Biochemist: This site on the CRISPR system Cms protein Csm2, from Phycisphaerae, mixes arginines and lysines with aromatic and aliphatic side chains. How does a small binder cover the greasy parts while accommodating so much charge?

The target sequence is: MAQMYQNNHRQQPFRGGRSPSLQPPATPSVPVKFYLDAEKTQLNPTLLNVDAEKQADQLHQKINSAQIRRFFGEIKNLSLRLQQGRPWTQIEPLFRMLRSKAAYASGTSKITSEFSTFISENVDRVKDQRDFEAFVLYFEAMLGFAYGKGLVKK

The starting minibinder, 91 residues long, is: MTEKEKDELIFELEQMLSIPKFIELLSEDGEEDYEEVLEEIQKMSPEEILKEIREIMEKYPEDKDILFKKFGTTEEEFIKKAEELLEALSQ

Computed backbone of the complex, before any changes:
Amino acid sequence: MAQMYQNNHRQQPFRGGRSPSLQPPATPSVPVKFYLDAEKTQLNPTLLNVDAEKQADQLHQKINSAQIRRFFGEIKNLSLRLQQGRPWTQIEPLFRMLRSKAAYASGTSKITSEFSTFISENVDRVKDQRDFEAFVLYFEAMLGFAYGKGLVKK
Amino acid sequence: MTEKEKDELIFELEQMLSIPKFIELLSEDGEEDYEEVLEEIQKMSPEEILKEIREIMEKYPEDKDILFKKFGTTEEEFIKKAEELLEALSQ
Repeated sequence: MAQMYQNNHRQQPFRGGRSPSLQPPATPSVPVKFYLDAEKTQLNPTLLNVDAEKQADQLHQKINSAQIRRFFGEIKNLSLRLQQGRPWTQIEPLFRMLRSKAAYASGTSKITSEFSTFISENVDRVKDQRDFEAFVLYFEAMLGFAYGKGLVKK
Repeated sequence: MTEKEKDELIFELEQMLSIPKFIELLSEDGEEDYEEVLEEIQKMSPEEILKEIREIMEKYPEDKDILFKKFGTTEEEFIKKAEELLEALSQ
């Protein structure tokens, strides 16, 4: 696992070079495929059910509802801006910043490492506006399962 | 400048406020409806936006330094950009 993390010895500074002991293995998010087809017209039929539920189960600690809502609320706002006519070129940088926001929130203990990894890996999986639209639905479905399973604290 | 260009500058300034606002919301553990917060930001004048940015950043000095590092910028660069947008909107 750590060798596949790779490429570099890399961009994250290993503070004084103690990389294996200072960087616990990241728990990967559920690997998902948003669409079945290259034109991105056929949503993956397991995305909003099996995959979303599996991802919710991976958030094995009760997580703070307010913090989750801030991330989901921000994603929903970006989606709303697209619906109102703002181009993806204006929204994409704001969406990409969620990776940094998740790293900040995790580094200050506001969210779990599992939720931070879910955000950052899915930000990376989204390549274009069509993927973003699917991700919004997926995130919402995943949260629905998390609430239904009592995994979210009030 | 054109109406479209003005709208784009206002949008950029609003999005710049969202970064320190994110720190504030995470730090205060509030129940604020995030949609309501975003609606309030859209009602702010550019001058009010810059004032709010400065106030939040003064309130959370350690958190802002951590966050700006994650974004690959500095407070000085961030504030300079916001001031440039305000100046352009005042033309």

Structural biologist: All the structures and binding outcomes we discuss are computed, not measured. In the starting model, the binder meets a mostly helical surface with its first, second and fourth helices and the loop after the first. Each step is compared with the working design, the best so far.

Biochemist: What does Phe11Ile/Glu32Ser do?

Structural biologist: Predicted affinity is far lower. Binder Phe11, in the first helix, rests against target Arg81, Arg86, Gln90 and Leu94, while loop residue Glu32 has no steady partner. The variant cannot be placed reliably, but a branched isoleucine plausibly covers less than a flat ring.

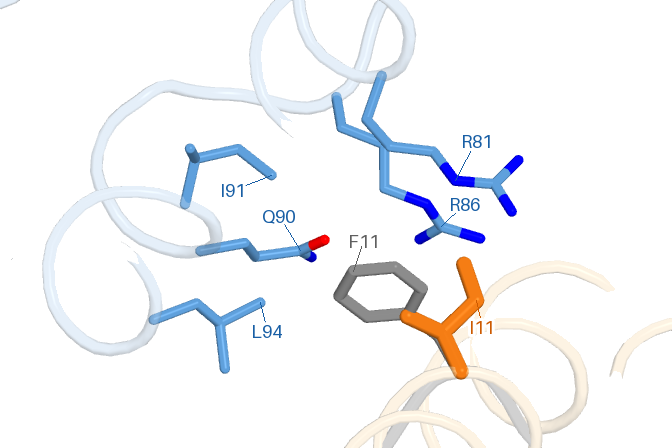
Phe11Ile overlaid on the earlier pose, with the old side chain gray, the new one orange, and target residues including Arg81, Arg86 and Leu94 blue. Here and below, any dashes link polar atoms that lie close in one sampled model; some don't hold up in repeat predictions, and the text doesn't count them.

Biochemist: And Glu32Ala/Asp63Leu?

Structural biologist: That pair is computed to be strongly unfavorable. Binder Asp63, in the fourth helix, lies against target Tyr104 and hydrogen-bonds to it. Leucine cannot make that bond, but with no dependable model of the new complex, the cause stays open.

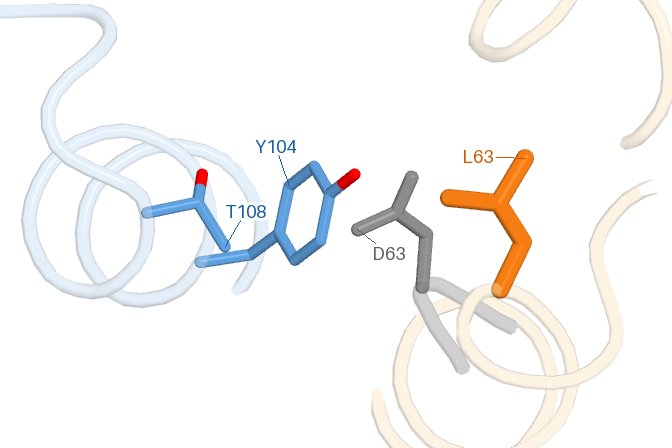
Asp63Leu overlaid on the earlier pose, beside target Tyr104 and Thr108.

Biochemist: How about Gln15Arg/Leu25Tyr, both in the first helix?

Structural biologist: It is far inferior by the score. Binder Gln15 touches target Leu94, and binder Leu25 meets target Arg70 through packing and a backbone hydrogen bond. The new arrangement is uncertain; charge beside the target's leucine or extra bulk at position 25 could be responsible.

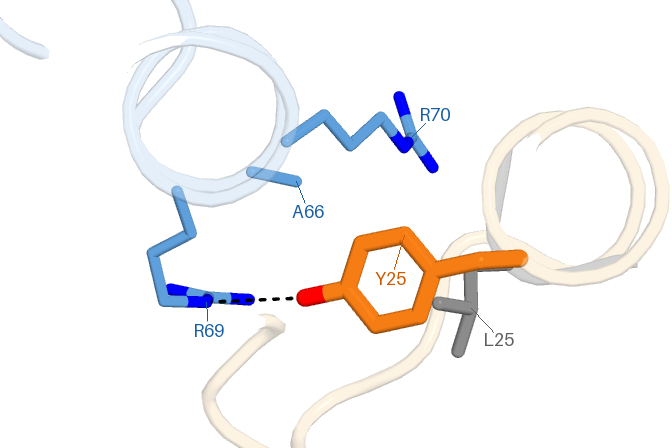
Leu25Tyr with target Ala66, Arg69 and Arg70.

Biochemist: What comes of Asp7Lys/Tyr34Asn?

Structural biologist: Much lower predicted affinity, and no trustworthy pose. Binder Asp7, in the first helix, forms a salt bridge with target Arg86, so lysine may turn attraction into repulsion. The step also removes the second-helix ring that lies against target Glu74, and the effects cannot be separated.

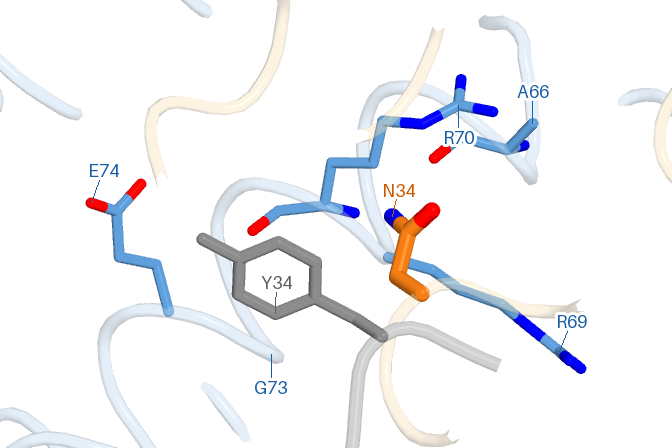
Tyr34Asn overlaid on the earlier pose, near target Arg70, Gly73 and Glu74.

Biochemist: And Gly30Glu/Glu83Lys?

Structural biologist: This is computed to be unfavorable. The binder's loop residue Gly30 makes a backbone hydrogen bond to target Arg70, whereas Glu83, in its fifth helix, has no lasting contact. Glutamate near arginine sounds attractive, but a long side chain may not suit this loop. The variant's placement is too doubtful to tell.

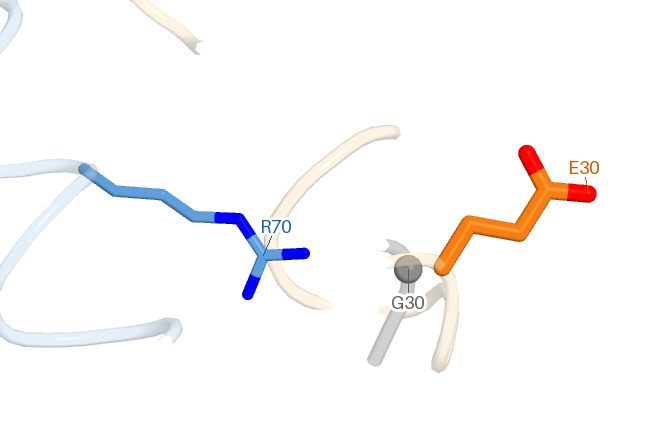
Gly30Glu beside target Arg70.

Biochemist: What about Phe11Tyr/Glu31Pro?

Structural biologist: By the score it is far inferior, and its binding geometry is unresolved. Tyrosine keeps the ring but may bring a hydroxyl that is costly to bury near target Leu94. Binder Glu31 has no steady contact to lose, although proline could reshape its loop.

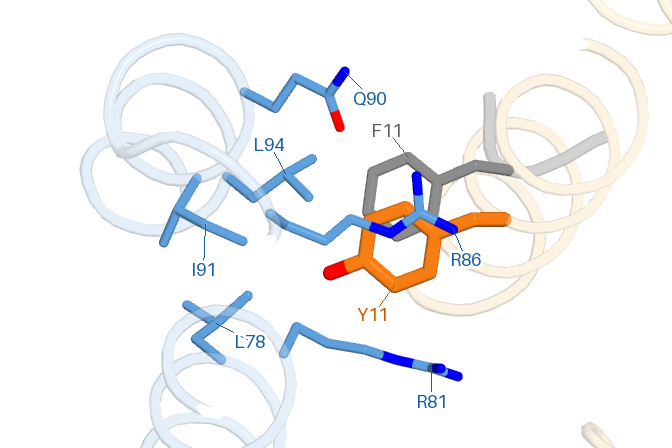
Phe11Tyr among target Leu78, Arg81, Arg86, Gln90, Ile91 and Leu94.

Biochemist: How does Asp7Tyr/Phe11Thr fare?

Structural biologist: Predicted affinity is much lower. No convincing complex emerges, perhaps because target Arg86 loses both its acidic partner and the ring beside it. The starting sequence remains the working design.

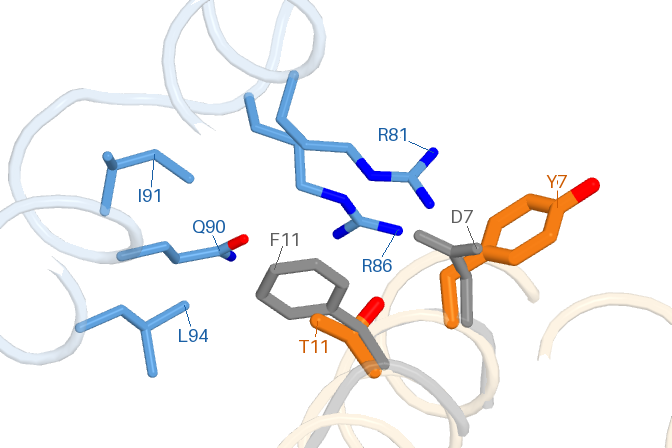
Asp7Tyr/Phe11Thr overlaid on the earlier pose, with target Arg81, Arg86, Gln90 and Leu94.

Biochemist: And Leu25Asn/Asp63Pro?

Structural biologist: Predicted affinity is higher, and this becomes the working design. Binder Asn25 keeps the backbone hydrogen bond to target Arg70 without leucine's packing. Binder Pro63 only grazes target Tyr104, so aspartate's hydrogen bond is dispensable here. Elsewhere, binder Glu31 gains a backbone hydrogen bond to target Arg69. Since both substituted positions lose contact, the benefit may be indirect, perhaps through how the loop settles.

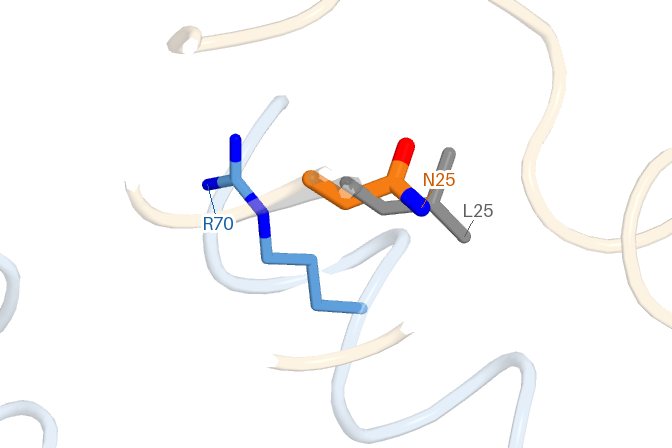
Leu25Asn beside target Arg70.

Biochemist: From there, what does Phe11Asp/Ile23Met do?

Structural biologist: It is computed to be highly unfavorable, with no reliable pose. Binder Ile23, in the first helix, merely brushes target Tyr104, so I suspect the loss of Phe11. Aspartate complements the nearby arginines in charge, but cannot replace a broad nonpolar face against them and target Leu94.

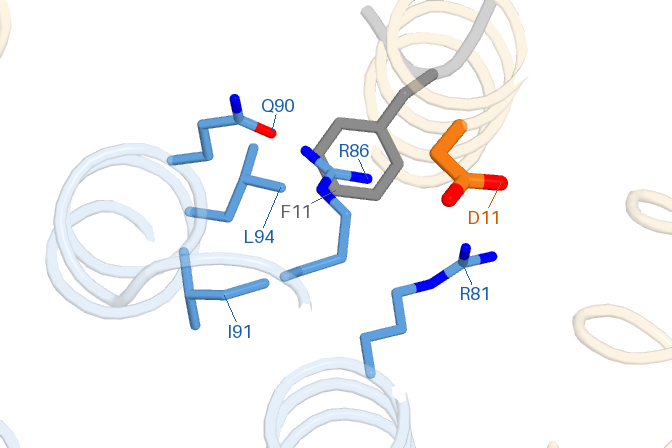
Phe11Asp among target Arg81, Arg86, Gln90, Ile91 and Leu94.

Biochemist: What about Phe22Tyr/Leu67Ala?

Structural biologist: Predicted affinity is far lower. Binder Phe22, in the first helix, sits against target Phe71 and Lys101. Tyrosine keeps both, adds target Arg70 and hydrogen-bonds to the Lys101 backbone. In the binder's fourth helix, however, alanine loses Leu67's contacts with target Lys101 and Tyr104, and the binder shifts. The lost packing may outweigh the new bond, or the hydroxyl itself may disturb the fit.

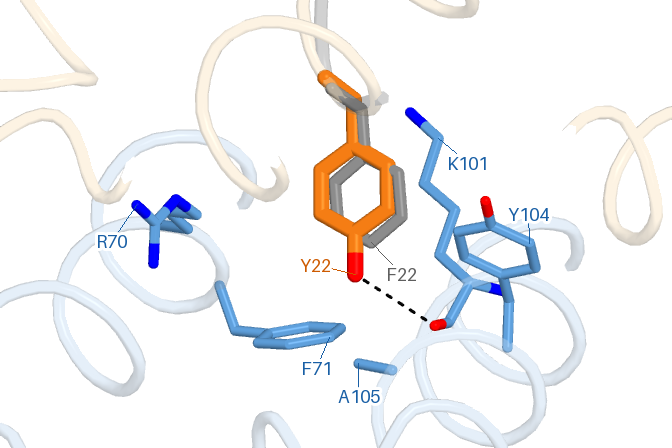
Phe22Tyr with target Arg70, Phe71, Lys101 and Tyr104.

Biochemist: And Gln15Glu/Phe22Tyr?

Structural biologist: That is also far inferior by the score, and the binder has no well-defined placement. With Leu67 intact, suspicion of the tyrosine grows, though a new charge beside target Leu94 could also be costly.

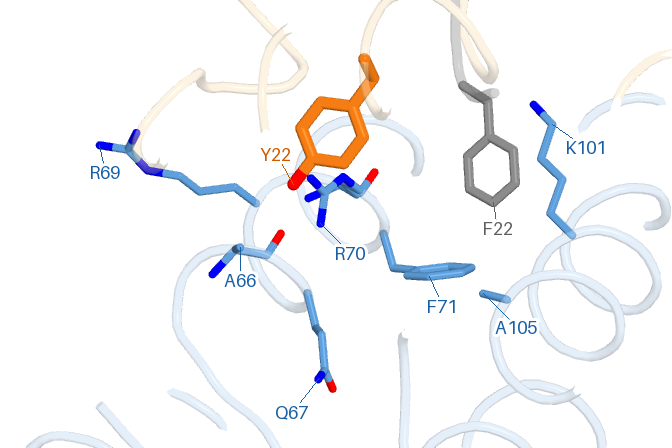
Phe22Tyr overlaid on the earlier pose, near target Gln67, Arg70, Phe71 and Lys101.

Biochemist: How does Gln15Val/Tyr34Gln compare?

Structural biologist: Predicted affinity is essentially unchanged, so the working design stays. Binder Val15 touches target Leu94 as glutamine does. Position 34, whose tyrosine leans on target Arg70 in the working design, meets target Gly73 instead, and binder Glu31 gains a salt bridge with target Arg69. Both positions seem to have some latitude, unless opposing effects cancel.

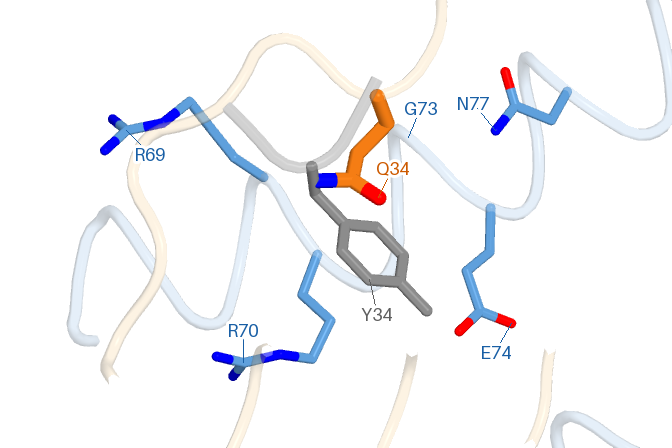
Tyr34Gln with target Arg69, Arg70, Gly73, Glu74 and Asn77.

Biochemist: What happens with Lys70Leu/Phe71Met, in the binder's fourth helix?

Structural biologist: The pair is computed to be favorable and is carried forward. Binder Lys70 scarcely reaches target Ser100, whereas leucine nestles against Ser100, Ala103 and Tyr104 and makes a backbone hydrogen bond to Ser100. Binder Met71 preserves the contact with target Met97, and binder Phe22 now reaches target Tyr104. A nonpolar side chain probably suits this patch better than lysine, although neither substitution appears alone.

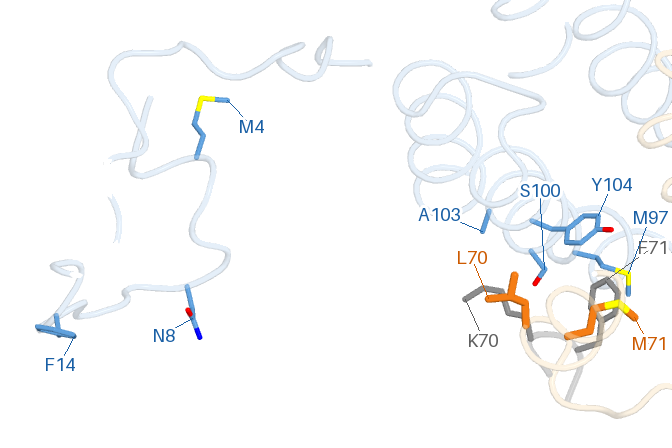
Lys70Leu/Phe71Met with target Met97, Ser100, Ala103 and Tyr104.

Biochemist: And Gly30Ser/Ile66Lys?

Structural biologist: Predicted affinity is much higher, and both join the working design. Binder Gly30 by now only skims target Ala66 and Arg70, while Ser30 makes a backbone hydrogen bond to Arg70. In the fourth helix, binder Lys66 lies against target Tyr104 as isoleucine does, presumably using its methylene chain.

Nearby, binder Glu31 gains contact with target Ala66, binder Asp33 with target Arg69, and binder Tyr34 trades target Arg70 for Gly73. Binder Asn25 loses its hydrogen bond to target Arg70, and binder Glu35 its salt bridge with target Lys76. The loop may be better seated, but these exchanges do not clearly explain so large a gain.

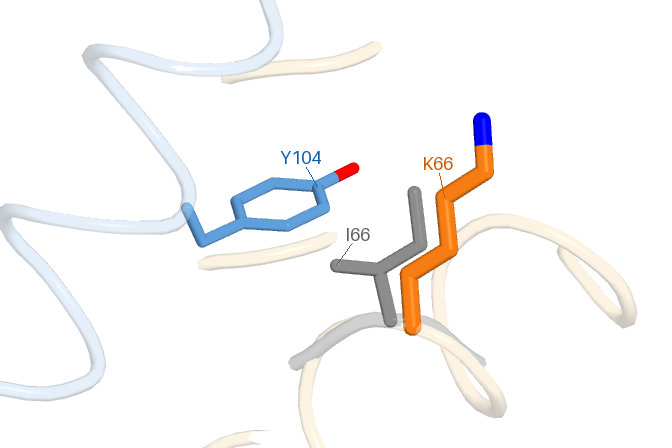
Ile66Lys beside target Tyr104.

Biochemist: What does Glu12Tyr/Leu26Asp do, in the first helix?

Structural biologist: It is inferior by the score and is not kept. Binder position 12 has no steady contact either way. Binder Leu26 fits against target Arg70, Tyr104, Ala105 and Lys110, whereas aspartate holds none of them and the binder sits differently. Lost nonpolar packing is the likelier cause, despite the basic neighbors.

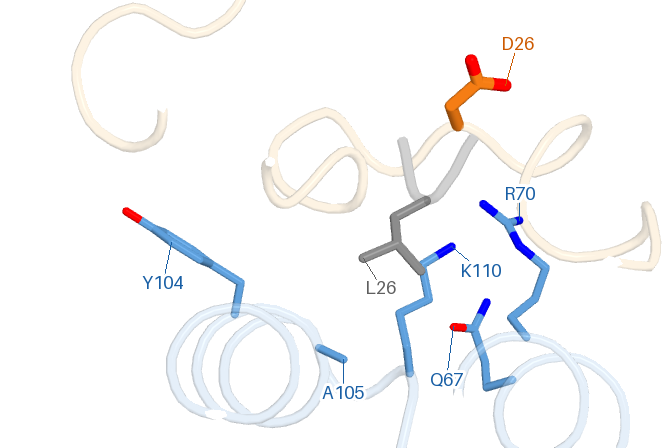
Leu26Asp with target Gln67, Arg70, Tyr104, Ala105 and Lys110.

Biochemist: Which design is best overall?

Structural biologist: The one carrying Leu25Asn/Gly30Ser/Asp63Pro/Ile66Lys/Lys70Leu/Phe71Met. Its predicted affinity is far higher than that of the start, and its interface is modelled with confidence.

Its sequence is: MTEKEKDELIFELEQMLSIPKFIENLSEDSEEDYEEVLEEIQKMSPEEILKEIREIMEKYPEPKDKLFKLMGTTEEEFIKKAEELLEALSQ

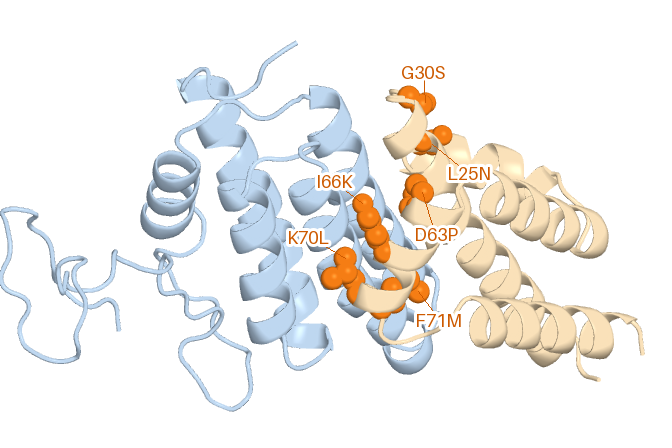
The whole final complex, with the target pale blue, the binder pale orange and the side chains that differ from the start as orange spheres.

Biochemist: So what does this target want from a binder?

Structural biologist: The predictions favor nonpolar packing supported by well-placed acids, bearing in mind that every substitution comes paired with another. On the binder's first helix, that means Phe11 against target Arg81, Arg86 and Leu94, and Phe22 and Leu26 around target Arg70 and Tyr104. On its fourth, Leu67, Leu70 and Met71 cover the target surface from Met97 to Tyr104, helped by Lys66. Binder Asp7 and Asp29 form salt bridges with target Arg86 and Lys110, respectively, and a small residue at binder position 30, serine in the best design, allows a backbone hydrogen bond to target Arg70.

The predictions argue against replacing binder Phe11 or Phe22, even with tyrosine, trimming Leu67, or giving up the acid at position 7. They also disfavor the variants with a charge at position 15 or an acid at 11, 26 or 30. Even on this basic surface, an opposite charge appears to be a poor exchange for a side chain that fits.